# Tuning a nanobody against the archaeal protein EF806_02545

The target is EF806_02545, a UPF0147 protein from Euryarchaeota. None of the structures or binding effects below are measured; all are computed.

Target sequence: MMSTKEETIRECVDIIEKIIADASVPKNIRRVVGEVRSNILDESKDIPMRATMAISLLEEISSDSNMPLPTRTKIWEVISLLETISVD

Starting nanobody: EVQLVESGGGLVQAGGSLRLSCAASGFISSKYSSYWYRQAPGKEREWVAAILIGGTTKYADSVKGRFTISRDNSKNTVYLQMNSLKPEDTAVYYCNVLAILESGRGEHYWGQGTQVTVSS

Co-folded model of the target and the binder:
């Protein structure tokens, strides 16, 4: 069974929620990740659009020197997953 | 099973250049992103560079303009060209590959690292 774009969205949300719940993550990063969650779940837009917008937001914090390493690897995973569904 | 092998490290004088390679043995999904991290003695591992699935590259501020990440998908190999090396670049460099599986899950692979030593 091939994965669907909806399954990829669920995986992204699962990872994002772990970042948001982690108190060691700086507040500015948690705020951006919360905005990403809202964007990914916005059913008024199609999935490639949600993915493209979410990637743009994540790229803004991707070089943040204050990001803990476990959080950084999760951010890269979310970006990579979103890349797979940002195209039709 | 995928194994990553870094190579190209060594001793170099400040101002010099090195090219690191990270070769994958085994099958990697056609959709993967790759990263370089480094860890200096007594410090935490830090991110250095990324090449995303679509080919976009990103760099830590400390290496921007001096390092270039690239990839050759036909060889399943990722490179890090390091120019204008400084003593503070001394570290073990680690390759990390994130493959996106058909299930939609990501799978991380790590190499064992290659030492880069930059003498003043």

Numbering runs sequentially along each chain, without an antibody scheme.

The nanobody sits on a largely helical surface. Its Tyr35, Trp47, Ala50, Leu52 and Lys58 gather around target Trp76, while Ser33 and Tyr35 hydrogen-bond to target Ser80. Framework residues Tyr37 and Arg45 cover target Leu69, and the CDR2 backbone bonds to target Glu83. In CDR3, Leu98 and Ile100 lie along the target helix from Glu77 to Thr84. Salt bridges join Lys58 to target Glu59 and Arg105 to target Glu11.

Each mutant is built on the running best and compared with it.

## 1. Y35R/L52N/K58N

This mutant is predicted to bind far more weakly. In the starting design, Tyr35 in CDR1 and Leu52 and Lys58 in CDR2 all touch target Trp76. The mutant has no reliable pose, so its contacts are unknown. Stripping so much nonpolar surface from around the tryptophan may be the cause, though no single change can be blamed.

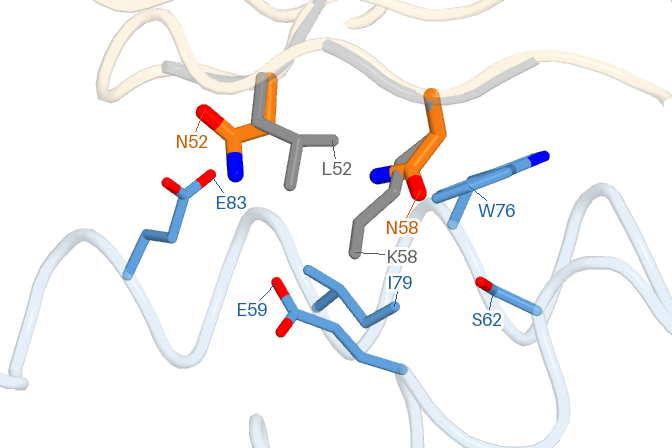
K58N and L52N overlaid on the earlier pose near target Glu59, Trp76 and Ile79, with old side chains gray, new ones orange and target residues blue. These views use one predicted model apiece and draw its polar contacts as dashes; the description keeps to bonds found in a majority of the models.

## 2. L52M/K58H/S103K

Predicted binding is improved, and this becomes the running best. Met52 keeps leucine's contacts with target Trp76 and Ile79 and also reaches Ser80. His58 gives up the salt bridge but still rests against target Glu59 and Trp76. In CDR3, Lys103 lies against target Glu7, which serine only grazed. Closer packing may explain the gain, but the credit belongs to the set.

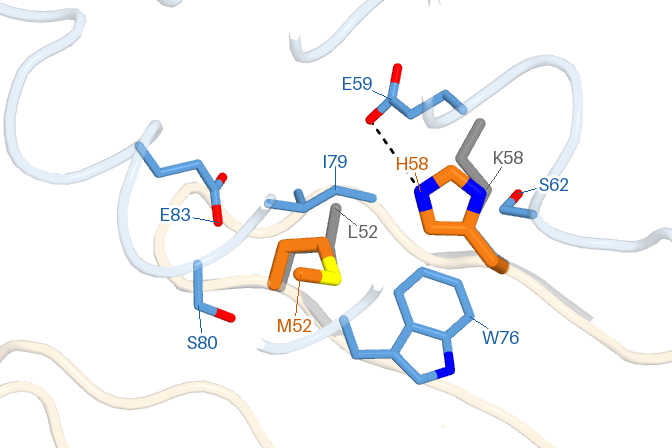
L52M and K58H beside target Glu59, Trp76, Ile79 and Ser80.

## 3. G54A

Predicted binding is essentially unchanged. This CDR2 position bonds to target Glu83 through its backbone, which alanine does just as glycine did. The added methyl makes no new contact, and Gly54 stays.

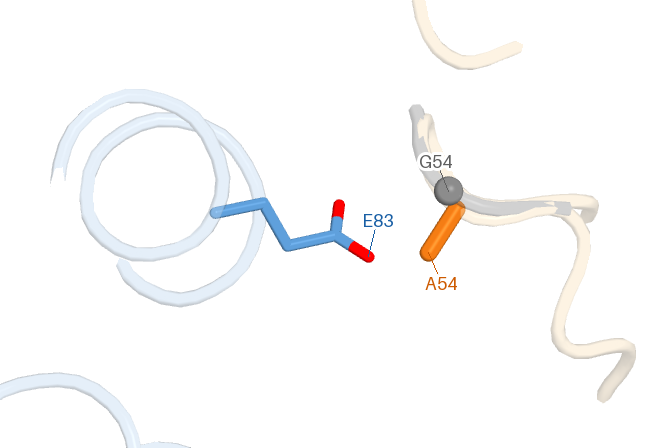
G54A beside target Glu83.

## 4. Y35T

Threonine here is expected to reduce affinity. Tyr35 lies against target Trp76 and hydrogen-bonds to Ser80, whereas Thr35 hardly reaches the tryptophan and loses the bond. Its hydroxyl probably sits too near the backbone to substitute. Elsewhere, binder Trp47 gains contact with target Leu69, and binder His58 leaves target Glu59.

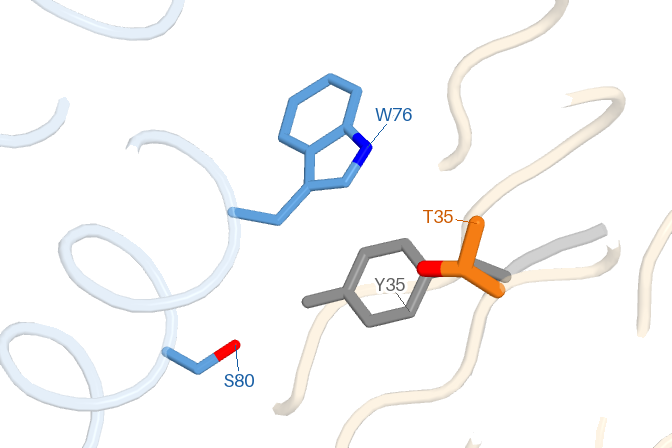
Y35T with target Trp76 and Ser80.

## 5. M52N

This change is computed to be unfavorable. Methionine covers target Trp76, Ile79 and Ser80, but asparagine abandons them and touches Glu83 instead. A short polar amide seems a poor match for this mostly hydrophobic patch.

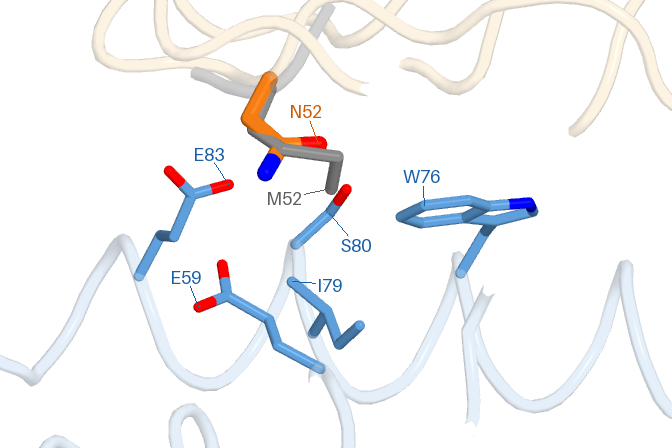
M52N among target Trp76, Ile79, Ser80 and Glu83.

## 6. Y35L

Predicted binding is sharply reduced. Leucine still contacts target Trp76 but cannot hydrogen-bond to Ser80, although binder Leu98 now leans on that serine. Hydrophobic contact alone appears insufficient at position 35. The contacts do not explain why leucine fares worse than threonine.

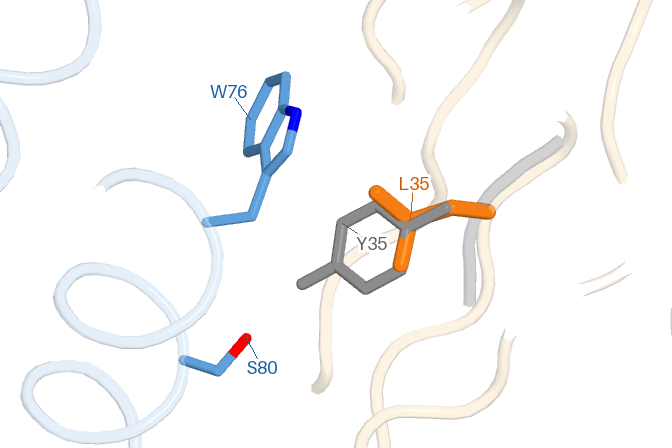
Y35L next to target Trp76 and Ser80.

## 7. A50L

Leucine at this CDR2 position is computed to be highly unfavorable. Ala50 sits directly against target Trp76, and the mutant yields no dependable pose. The likely reason is crowding: a space that fits a methyl group may not hold a branched side chain.

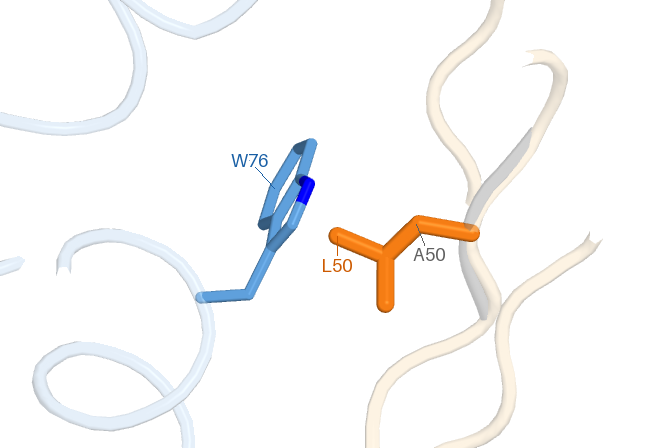
A50L overlaid on the earlier pose beside target Trp76.

## 8. M52R/L98K/H108S

These changes are expected to reduce affinity greatly. Beforehand, Met52 covers target Trp76 and Ile79, while in CDR3 Leu98 contacts target Glu77 and His108 brushes it. No trustworthy pose emerges afterward. Burying charges in place of hydrophobic side chains could be costly even near a glutamate, but the effects cannot be separated.

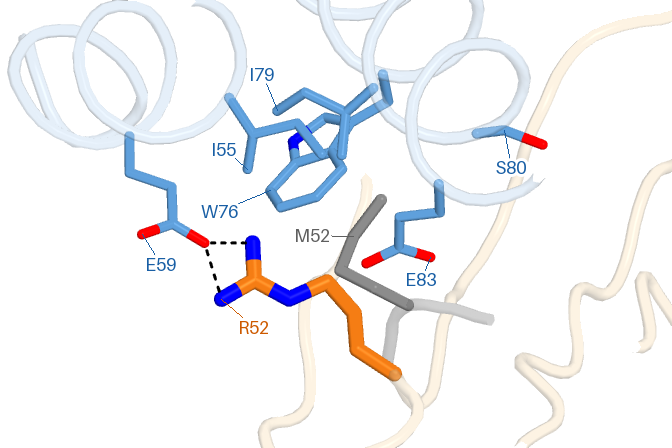
M52R with target Glu59, Trp76, Ile79 and Glu83.

## 9. Y35F/I53V/G104R

The mutant is predicted to bind much more weakly. Phe35 keeps target Trp76 but lacks the hydroxyl for Ser80. Val53 retains the backbone bond to target Glu83 while losing isoleucine's packing on Ser80 and Glu83. In CDR3, Arg104 reaches target Thr4, where glycine skimmed Thr8, Glu11 and Leu81. Binder Met52 picks up target Glu83, and Lys103 loses target Glu7. The missing hydroxyl fits the earlier results at position 35, though it is not isolated here.

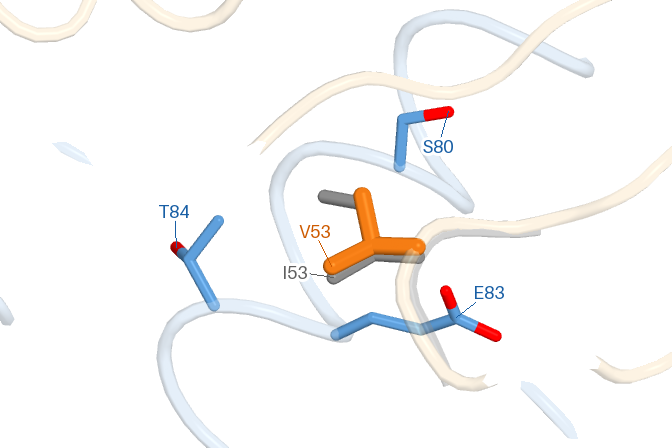
I53V near target Ser80, Glu83 and Thr84.

## 10. G54Q

Glutamine is expected to enhance affinity, making this the new running best. Gln54 preserves glycine's backbone bond to target Glu83, then packs against that residue and adds hydrogen bonds to its backbone and to target Ser86. A long side chain with an amide tip can apparently reach polar partners at the helix end that alanine cannot.

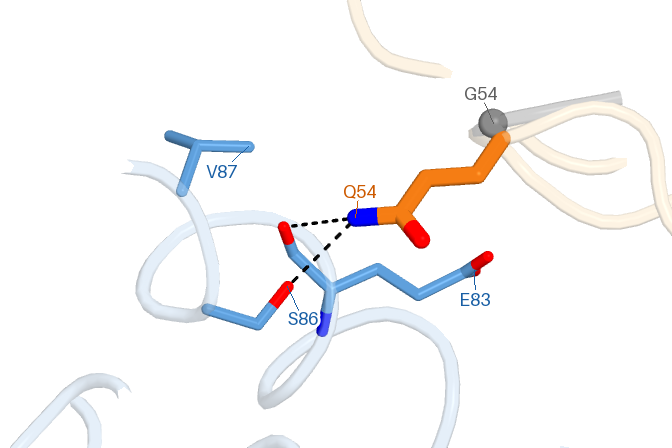
G54Q with target Glu83, Ser86 and Val87.

## 11. R105K

Predicted binding stays about the same. In the running best, Arg105 in CDR3 no longer forms its starting salt bridge and only grazes target Leu81. Lysine makes no lasting contact, so there seems little to lose. Arginine is kept.

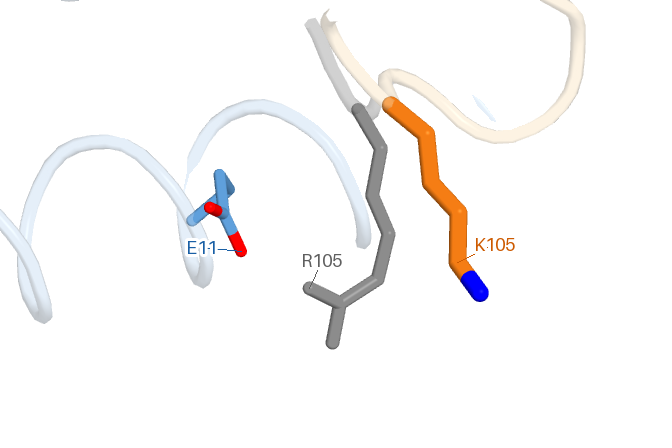
R105K near target Glu11.

## 12. K31N

This CDR1 change is computed to be roughly neutral. Lysine and asparagine both rest on target Thr84, suggesting that the contact needs neither length nor positive charge. Lys31 remains.

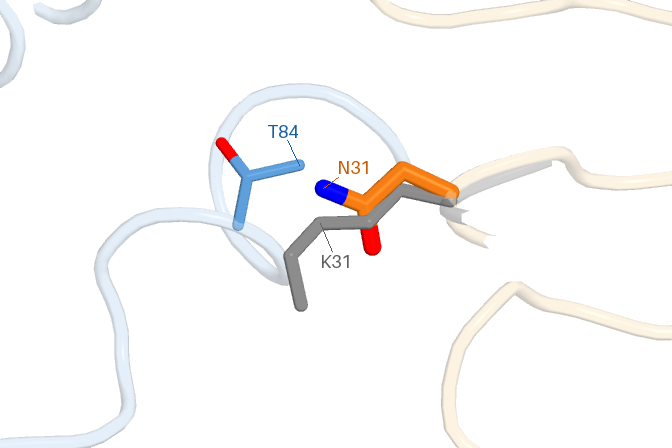
K31N against target Thr84.

## 13. L98E

Predicted binding is greatly reduced. Glu98 lies against target Glu77 as leucine did, bringing two negative charges together. Repulsion probably outweighs both its new hydrogen bond to target Ser80 and the contact that binder Met52 makes with that serine.

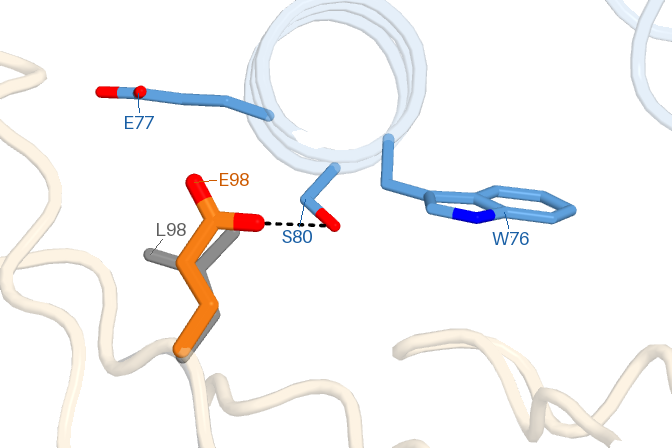
L98E with target Trp76, Glu77 and Ser80.

## 14. K31I/S33A/K103N

This combination is computed to be strongly unfavorable. It replaces the residues touching target Thr84, Ser80 and Glu7, respectively, and the pose becomes too uncertain to read. Alanine cannot supply Ser33's side-chain hydrogen bond to target Ser80, a plausible cause, but the other changes may contribute.

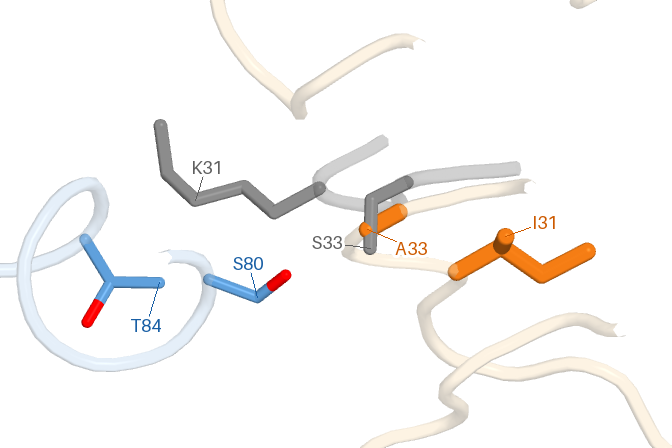
S33A and K31I near target Ser80 and Thr84.

## 15. Y59N

Predicted binding barely moves. At this edge of CDR2, tyrosine and asparagine alike only skim target Ser63, so the ring seems to add little to the interface. The running best keeps Tyr59.

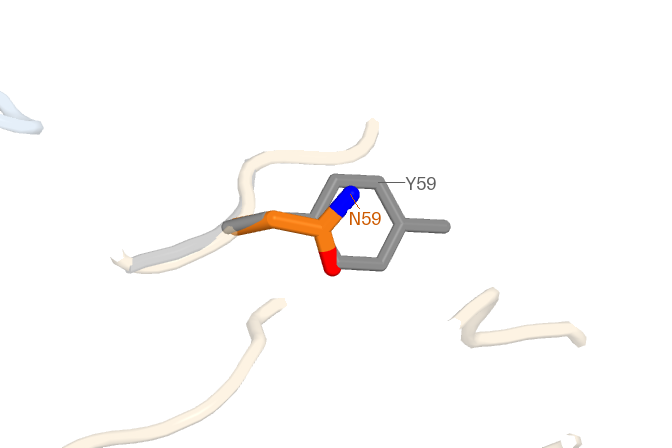
Y59N, with no target residue close enough to draw.

## 16. Y35W

The tryptophan mutant is predicted to bind more weakly. Its larger ring still meets target Trp76, but the bond to Ser80 is gone, and a new one between binder His108 and target Glu77 does not make up the difference. Every replacement at position 35 with a readable pose loses the Ser80 bond, which points to the placement of tyrosine's hydroxyl.

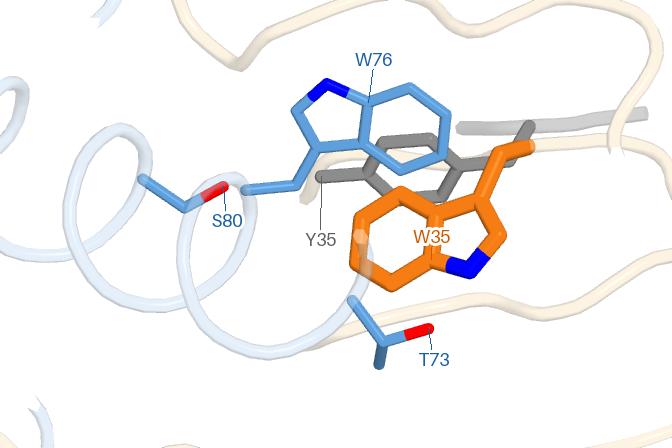
Y35W among target Thr73, Trp76 and Ser80.

## 17. G106L

This CDR3 change is computed to be favorable and joins the running best. Glycine scarcely touches target Glu77, whereas leucine settles against both Glu77 and Leu81. Binder His108 also gains a hydrogen bond to that glutamate. Leucine probably fills vacant space and shields nonpolar surface from water.

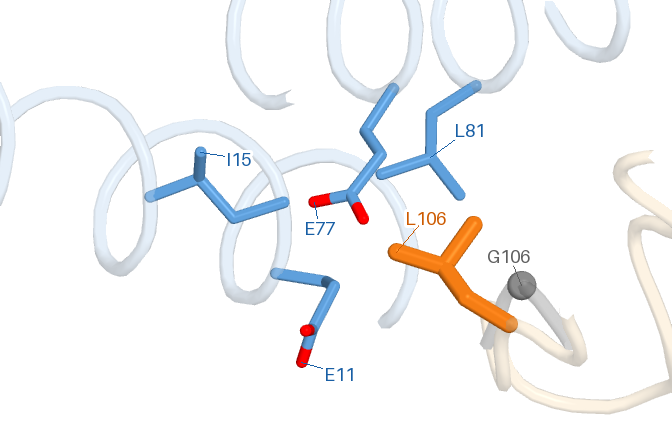
G106L with target Glu11, Ile15, Glu77 and Leu81.

## 18. G104P

Predicted binding is about level with the running best. Proline presses on target Glu7, Thr8 and Leu81, where glycine made only glancing contacts, but binder Lys103 loses its hold on Glu7. Gain and loss may cancel, and Gly104 stays.

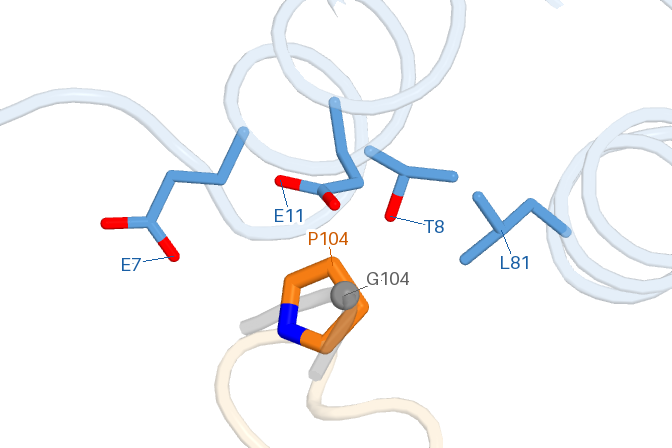
G104P near target Glu7, Thr8, Glu11 and Leu81.

## 19. L98H

Histidine is expected to reduce affinity. Leucine sits firmly against target Glu77, while His98 only brushes Thr73, Trp76 and Glu77, even as binder His108 packs against the glutamate. The flat, polar ring seems to fill this space less well, so Leu98 is retained.

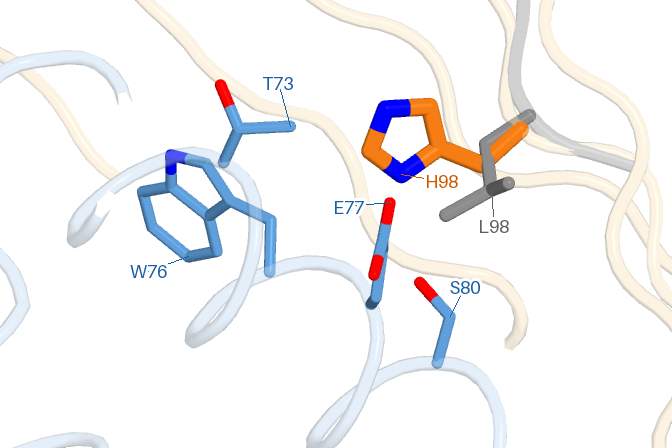
L98H with target Thr73, Trp76, Glu77 and Ser80.

## What this target wants from a binder

The best design overall is mutant 17, carrying L52M/G54Q/K58H/S103K/G106L. It is predicted to bind far more tightly than the start, with a confidently modelled interface.

Final sequence: EVQLVESGGGLVQAGGSLRLSCAASGFISSKYSSYWYRQAPGKEREWVAAIMIQGTTHYADSVKGRFTISRDNSKNTVYLQMNSLKPEDTAVYYCNVLAILEKGRLEHYWGQGTQVTVSS

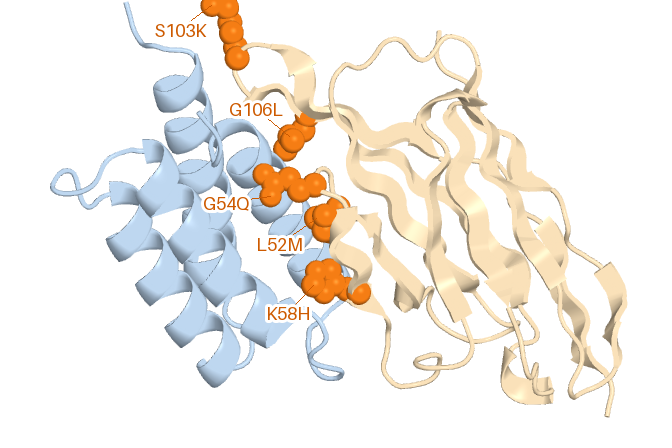
The final complex, with the target pale blue, the binder pale orange and side chains that differ from the start as orange spheres.

The predictions favor a snug, largely nonpolar surround for target Trp76: tyrosine at binder position 35, a small residue at 50 and a hydrophobic one such as methionine at 52, alongside Trp47 and His58. They also favor keeping the hydrogen bonds from Tyr35 and, less certainly, Ser33 to target Ser80.

Farther along the helix, the favored pattern is a long, neutral polar side chain at binder position 54, reaching target Glu83 and Ser86, and leucines at 98 and 106 against target Glu77, the latter also covering Leu81. Binder Tyr37, Arg45 and Ile100 supply further packing but are never varied. Positions 31, 59, 104 and 105 each tolerate a single change without predicted gain.

The predictions argue against replacing Tyr35, adding bulk at 50, putting a short polar residue at 52, or placing histidine or, especially, a negative charge at 98.